# Fitting a nanobody to a bacterial cupin domain protein

Our target was a bacterial cupin domain protein, a member of a family known for its small β-barrel fold. The site lay mostly on loops, where aromatic and aliphatic side chains mixed with lysines, next to a few charged residues on the strands.

Here is the target: MKTARLDDMVKGWFIGNFDPSLAKTEDVEVAVKRYDRGDSEARHFHKIATEYTVVVQGRIRMNGVEYGAGDIIVMEPGEATDFECLENDSVNVVVKIPGARNDKYMGIARQE

And here is the starting nanobody: ELQLVESGGGLVQAGGSLTVSCAASGFLSDFLQTGWSRQAPGKERELVAAIDRDGDTNYADTVKGRFTISRDNAKNTLYLQMNSLKPEDTAMYYCAAMRPDEGGGGDESKIYWGQGTQVTVSG

Every structure and outcome you will see was computed, and none was measured at the bench. Residues are numbered sequentially along each chain, without an antibody numbering scheme.

At the start, the binder's Gln33, Leu47, Ala96, Met98 and Ile111 surrounded target Met106, while Asp107 and Glu108 in CDR3 paired with target lysines. Each trial mutated the best design so far, which I'll call the incumbent, and was compared with it.

## Trial 1: T34G and D52E

Let's begin with Thr34 in CDR1, which grazed target Met106, and Asp52 in CDR2, which formed a salt bridge with target Lys47. With T34G and D52E, predicted affinity was essentially unchanged, so the incumbent stayed. Glu52 kept the bridge, and the threonine had probably contributed little.

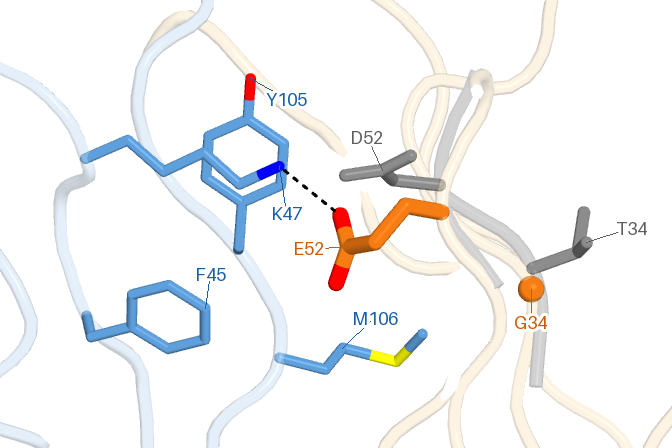
D52E and T34G beside target Phe45, Lys47, Tyr105 and Met106, with old side chains gray, new ones orange and target residues blue. Throughout, dashed lines are the polar contacts of just the one model drawn; the text follows the consensus of the predictions, so the two can differ.

## Trial 2: Q33F and A50E

Gln33 in CDR1 lay against target Tyr105 and Met106 and hydrogen-bonded to the Met106 backbone, while Ala50 in CDR2 just reached target Ile108. The variant ranked worse. It could not be placed reliably, but phenylalanine cannot supply that hydrogen bond, and a charge may have been unwelcome beside isoleucine.

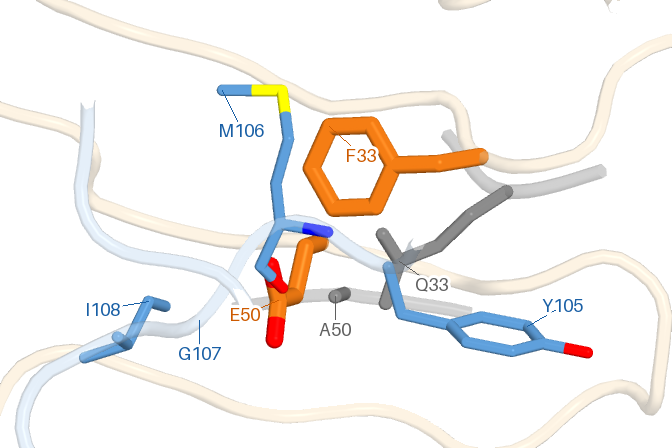
Q33F and A50E beside target Tyr105, Met106, Gly107 and Ile108.

## Trial 3: Q33V, D52F and N58V

Here hydrophobic side chains replaced the binder's Gln33, bonded to target Met106; Asp52, paired with target Lys47; and Asn58, resting on target Ile108. The predicted loss was large. No dependable pose emerged, though giving up a hydrogen bond and a salt bridge together was a plausible cause.

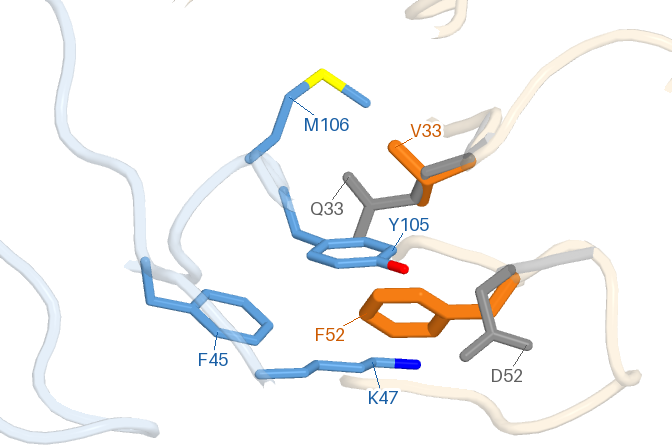
D52F and Q33V laid onto the earlier design's pose, near target Phe45, Lys47, Tyr105 and Met106.

## Trial 4: M98D, D101E and G106L

Now to CDR3. Met98 leaned on target Lys104, Tyr105 and Met106, Asp101 bonded to target Arg101 and Asn102, and Gly106 skimmed target Trp13, Phe18 and Glu29. Predicted affinity decreased. The new geometry was uncertain, and a carboxylate in place of methionine's nonpolar contact was only one possible culprit.

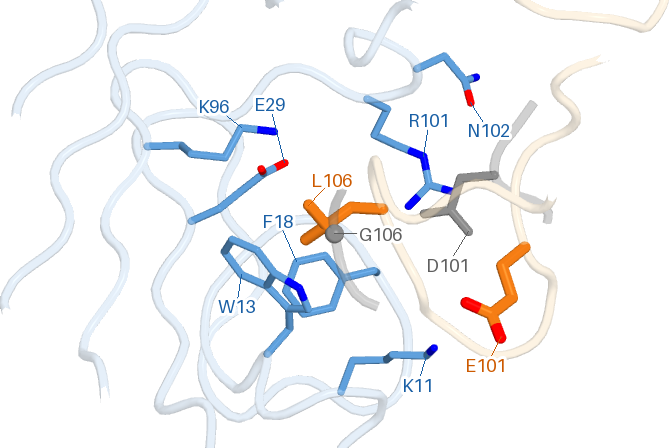
G106L and D101E among target residues including Trp13, Phe18, Glu29, Arg101 and Asn102.

## Trial 5: G104A, G105F and I111L

The binder's Gly104 and Gly105 brushed the patch around target Val10 and Phe18, and its Ile111 touched target Met106. This variant was predicted to bind worse. With no trustworthy pose, we can only suspect a crowded glycine loop or a disturbed fit around Met106.

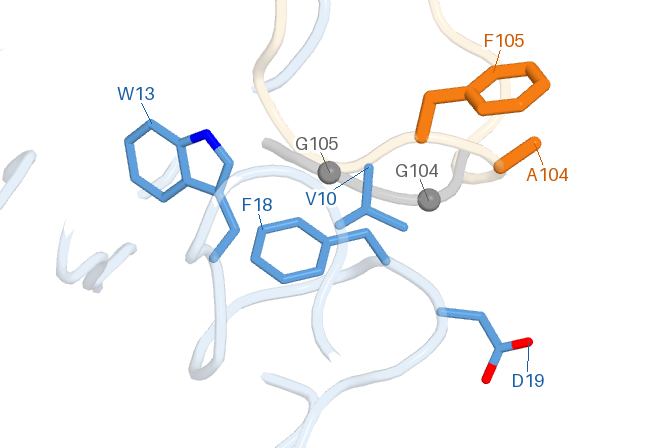
G104A and G105F near target Val10, Trp13, Phe18 and Asp19.

## Trial 6: G104S

This mutation changed only the binder's Gly104, in faint contact with target Val10, Phe18 and Asp19. The predicted effect was neutral, and the incumbent remained. Serine met the same residues just as lightly, and a new backbone hydrogen bond from binder Gly103 to Asp19 brought no evident benefit.

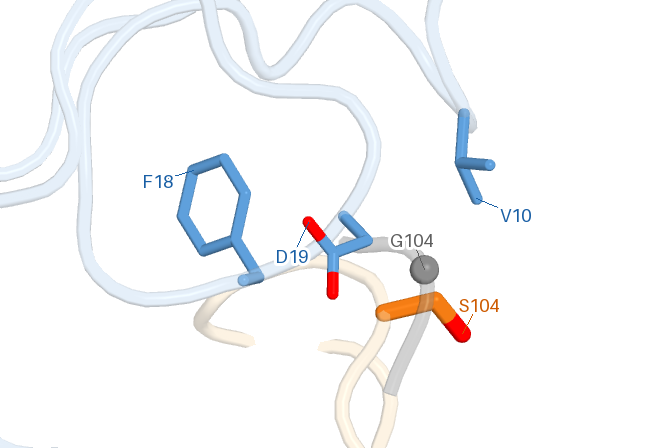
G104S beside target Val10, Phe18 and Asp19.

## Trial 7: L32E and D107E

Leu32 in CDR1 rested on target Asn102. Asp107 in CDR3 hydrogen-bonded to target His46, paired with Lys96 and touched Lys104, close to the target's acidic Glu51. Mutating both gave a predicted loss. The pose was unresolved, but a longer acid may have fitted that mixed-charge pocket poorly, or the leucine contact may have been missed.

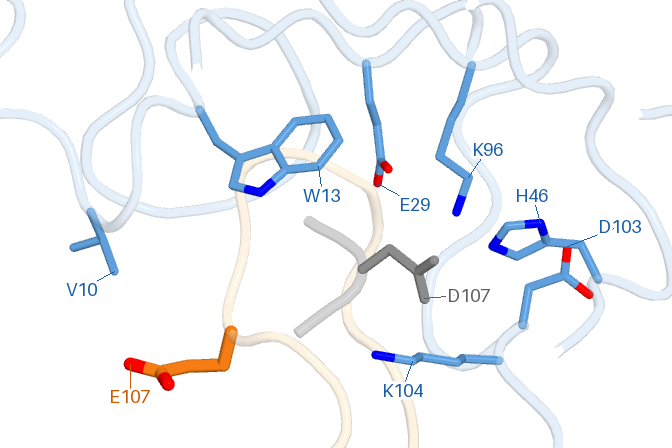
D107E laid onto the earlier design's pose, among target residues including His46, Lys96 and Lys104.

## Trial 8: Q33R and G106W

Larger residues replaced the binder's Gln33, against target Tyr105 and Met106, and its Gly106, at the edge of target Trp13, Phe18 and Glu29. The design ranked far worse. Crowding at either position could explain this, although there was no reliable structure to check.

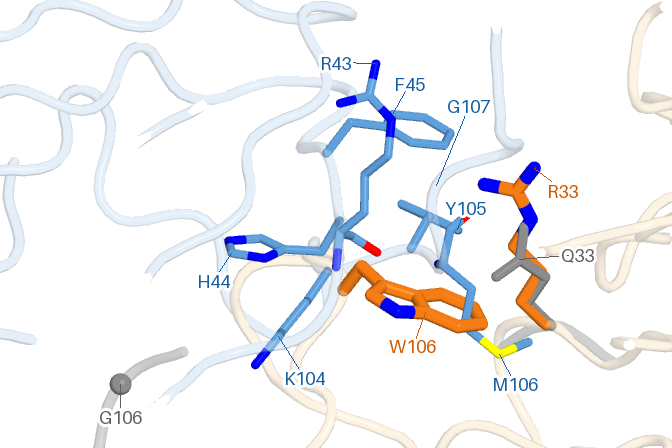
Q33R and G106W laid onto the earlier design's pose, with target residues including Phe45, Tyr105 and Met106.

## Trial 9: G106Q

What about changing the binder's Gly106 alone, with its glancing contact to target Trp13, Phe18 and Glu29? G106Q ranked about level and was not kept. Glutamine settled against target Val10 and Trp13, but binder Asp101 lost its salt bridge and Asp107 its hydrogen bond to target His46, perhaps cancelling any benefit.

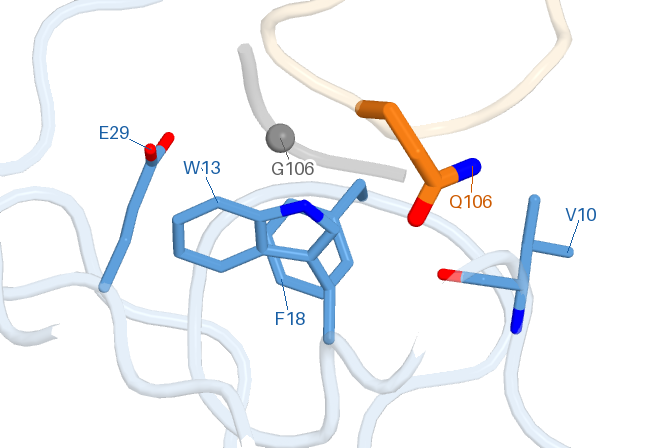
G106Q beside target Val10, Trp13, Phe18 and Glu29.

## Trial 10: G105A

Next door, binder Gly105 lightly met target Val10, Trp13 and Phe18. Adding a methyl group left predicted affinity about the same, so the starting design was still the incumbent. Alanine reached Trp13 while binder Asp101 lost its bridge to target Arg101, possibly an even trade.

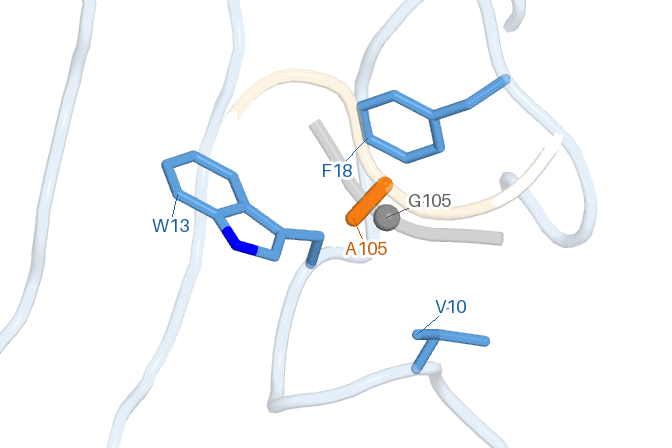
G105A beside target Val10, Trp13 and Phe18.

## Trial 11: D52Y and P100M

Asp52 in CDR2 paired with target Lys47, and Pro100 in CDR3 scarcely reached target Asn102. Replacing them produced a predicted gain and a new incumbent. Tyr52 lay against target Phe45, Lys47 and Tyr105, and Met100 made fuller contact with Asn102. An aromatic ring may have suited those aromatic neighbours better than a short acid did, but neither mutation was tested alone.

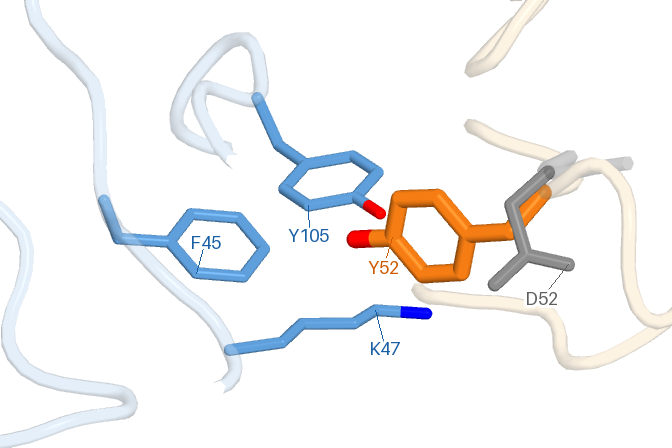
D52Y beside target Phe45, Lys47 and Tyr105.

## Trial 12: G106S

In this incumbent, Gly106 still only skirted target Trp13, Phe18 and Glu29. Serine was predicted to bind about equally well and was not carried forward. It hydrogen-bonded to target Glu29, Lys96 and the Ala100 backbone, while binder Met100 left target Asn102. The new bonds may merely have repaid the cost of displacing water.

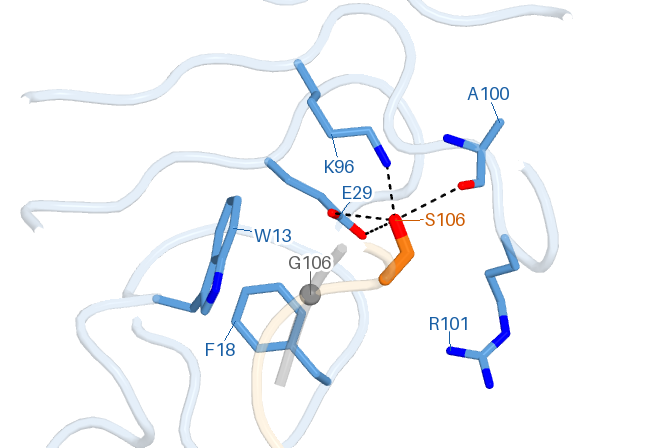
G106S among target residues including Trp13, Glu29, Lys96 and Ala100.

## Trial 13: G103Y

Gly103 in CDR3 had only a marginal contact with target Val10. The predicted effect of tyrosine was negative. The ring found no stable partner, and binder Asp101 lost the incumbent's salt bridge to target Lys11. Perhaps the loop needed glycine's freedom here.

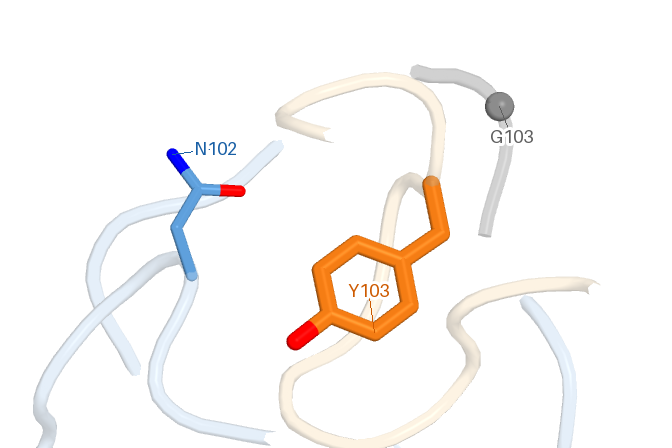
G103Y shown with target Asn102.

## Trial 14: Q33S, M98L and G104P

The binder's Gln33 and Met98 both met target Tyr105 and Met106, with Met98 also on Lys104, while binder Gly104 grazed target Val10, Lys11 and Trp13. The triple mutant ranked better and became the incumbent.

Ser33 kept the hydrogen bond to the Met106 backbone using a shorter side chain, and Leu98 stayed against Tyr105 and Met106. Pro104 nestled against target Val10, Trp13 and Phe18. A neater fit at either patch could have been responsible, and this trial alone could not separate them.

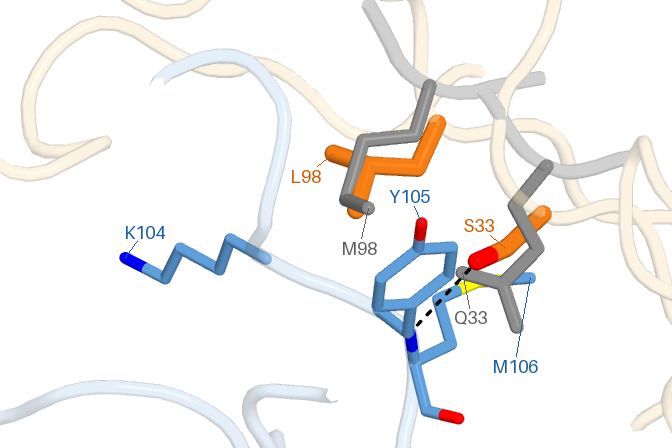
M98L and Q33S beside target Lys104, Tyr105 and Met106.

## Trial 15: S33W

The binder's new Ser33 touched target Met106 and bonded to its backbone. With tryptophan there, predicted affinity decreased. The ring contacted target Tyr105 and Met106, but the hydrogen bond disappeared, and binder Ala96 and Leu98 came away from Met106. Its bulk probably pushed the surfaces apart.

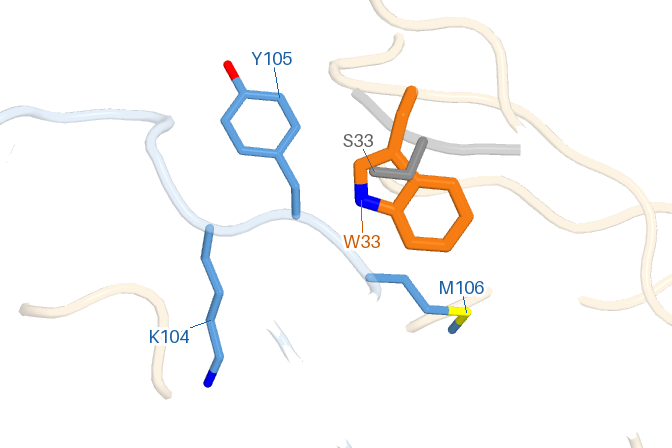
S33W beside target Lys104, Tyr105 and Met106.

## Trial 16: S33F, G35Y and E102N

These mutations replaced the binder's Ser33, bonded to target Met106; Gly35, just within reach of that methionine; and Glu102, on the fringe of target Asn102. The result was predicted to bind far worse. No convincing arrangement emerged, but two added rings may have overfilled the space for Met106.

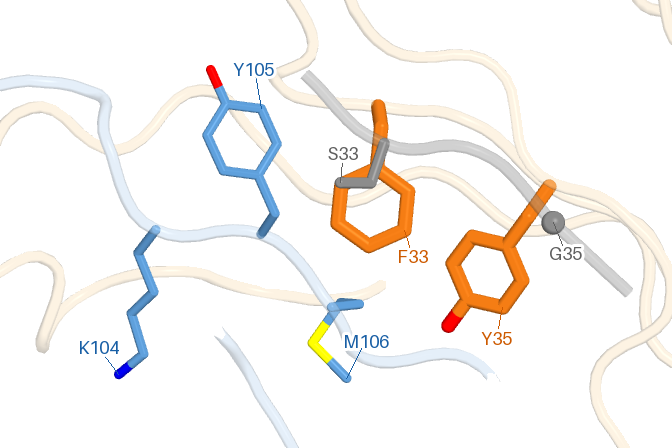
S33F and G35Y near target Lys104, Tyr105 and Met106.

## Trial 17: P104G

Binder Pro104 sat against target Val10, Trp13 and Phe18, with a backbone hydrogen bond to Trp13. When it went back to glycine, predicted affinity increased, and this variant became the incumbent.

Glycine itself made little contact, but binder Asp107 gained hydrogen bonds to target Glu29 and His46, and Met100 reached target Lys104. A more flexible loop may have let Asp107 seat better. Notice what this implied for trial 14: its predicted gain came from Q33S, M98L or both, despite proline's attractive contacts.

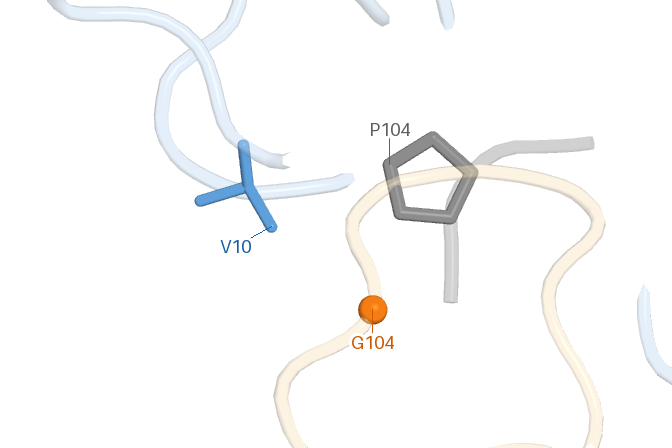
P104G near target Val10, with the old binder laid onto the new pose.

## The design with Q33S, D52Y, M98L and P100M

That last incumbent was the best overall. It carried these four mutations and ranked far better than the start, with moderate confidence in its predicted interface.

Here is its sequence: ELQLVESGGGLVQAGGSLTVSCAASGFLSDFLSTGWSRQAPGKERELVAAIYRDGDTNYADTVKGRFTISRDNAKNTLYLQMNSLKPEDTAMYYCAALRMDEGGGGDESKIYWGQGTQVTVSG

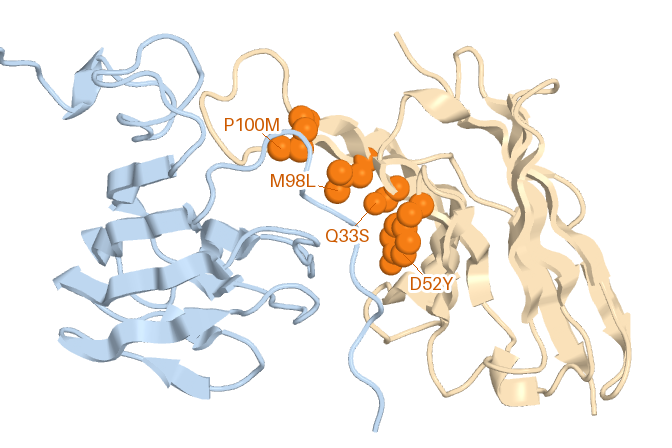
The whole final complex, with the target pale blue, the binder pale orange and side chains that differ from the start as orange spheres.

## What this target wants from a binder

First, the predictions favored a close, largely nonpolar fit around target Met106, made by binder Leu47, Ala96 and Leu98, with a small hydrogen-bonding residue at 33. Beside it, they favored tyrosine at 52, against target Phe45 and Tyr105, together with methionine at 100, against target Asn102 and Lys104. Binder Leu32 and Asn58 extended this surface.

Second, the favored design met the target's lysines with acids. Binder Asp54 and Asp56 paired with Lys47, Asp107 with Lys96, and Glu108 with Lys33. Those last two acids also hydrogen-bonded to target His46 and Trp13, respectively.

Third, the predictions favored leaving binder positions 103 to 106 as glycines. Serine at 104, alanine at 105 and serine or glutamine at 106 were tolerated without a predicted gain.

The clearest things to avoid were tryptophan at 33, tyrosine at 103 and proline at 104. Large hydrophobic residues at 35, 105 and 106 were also suspect, though they were only tried alongside other mutations. So when a side chain gains contacts of its own, check what the rest of the interface gave up.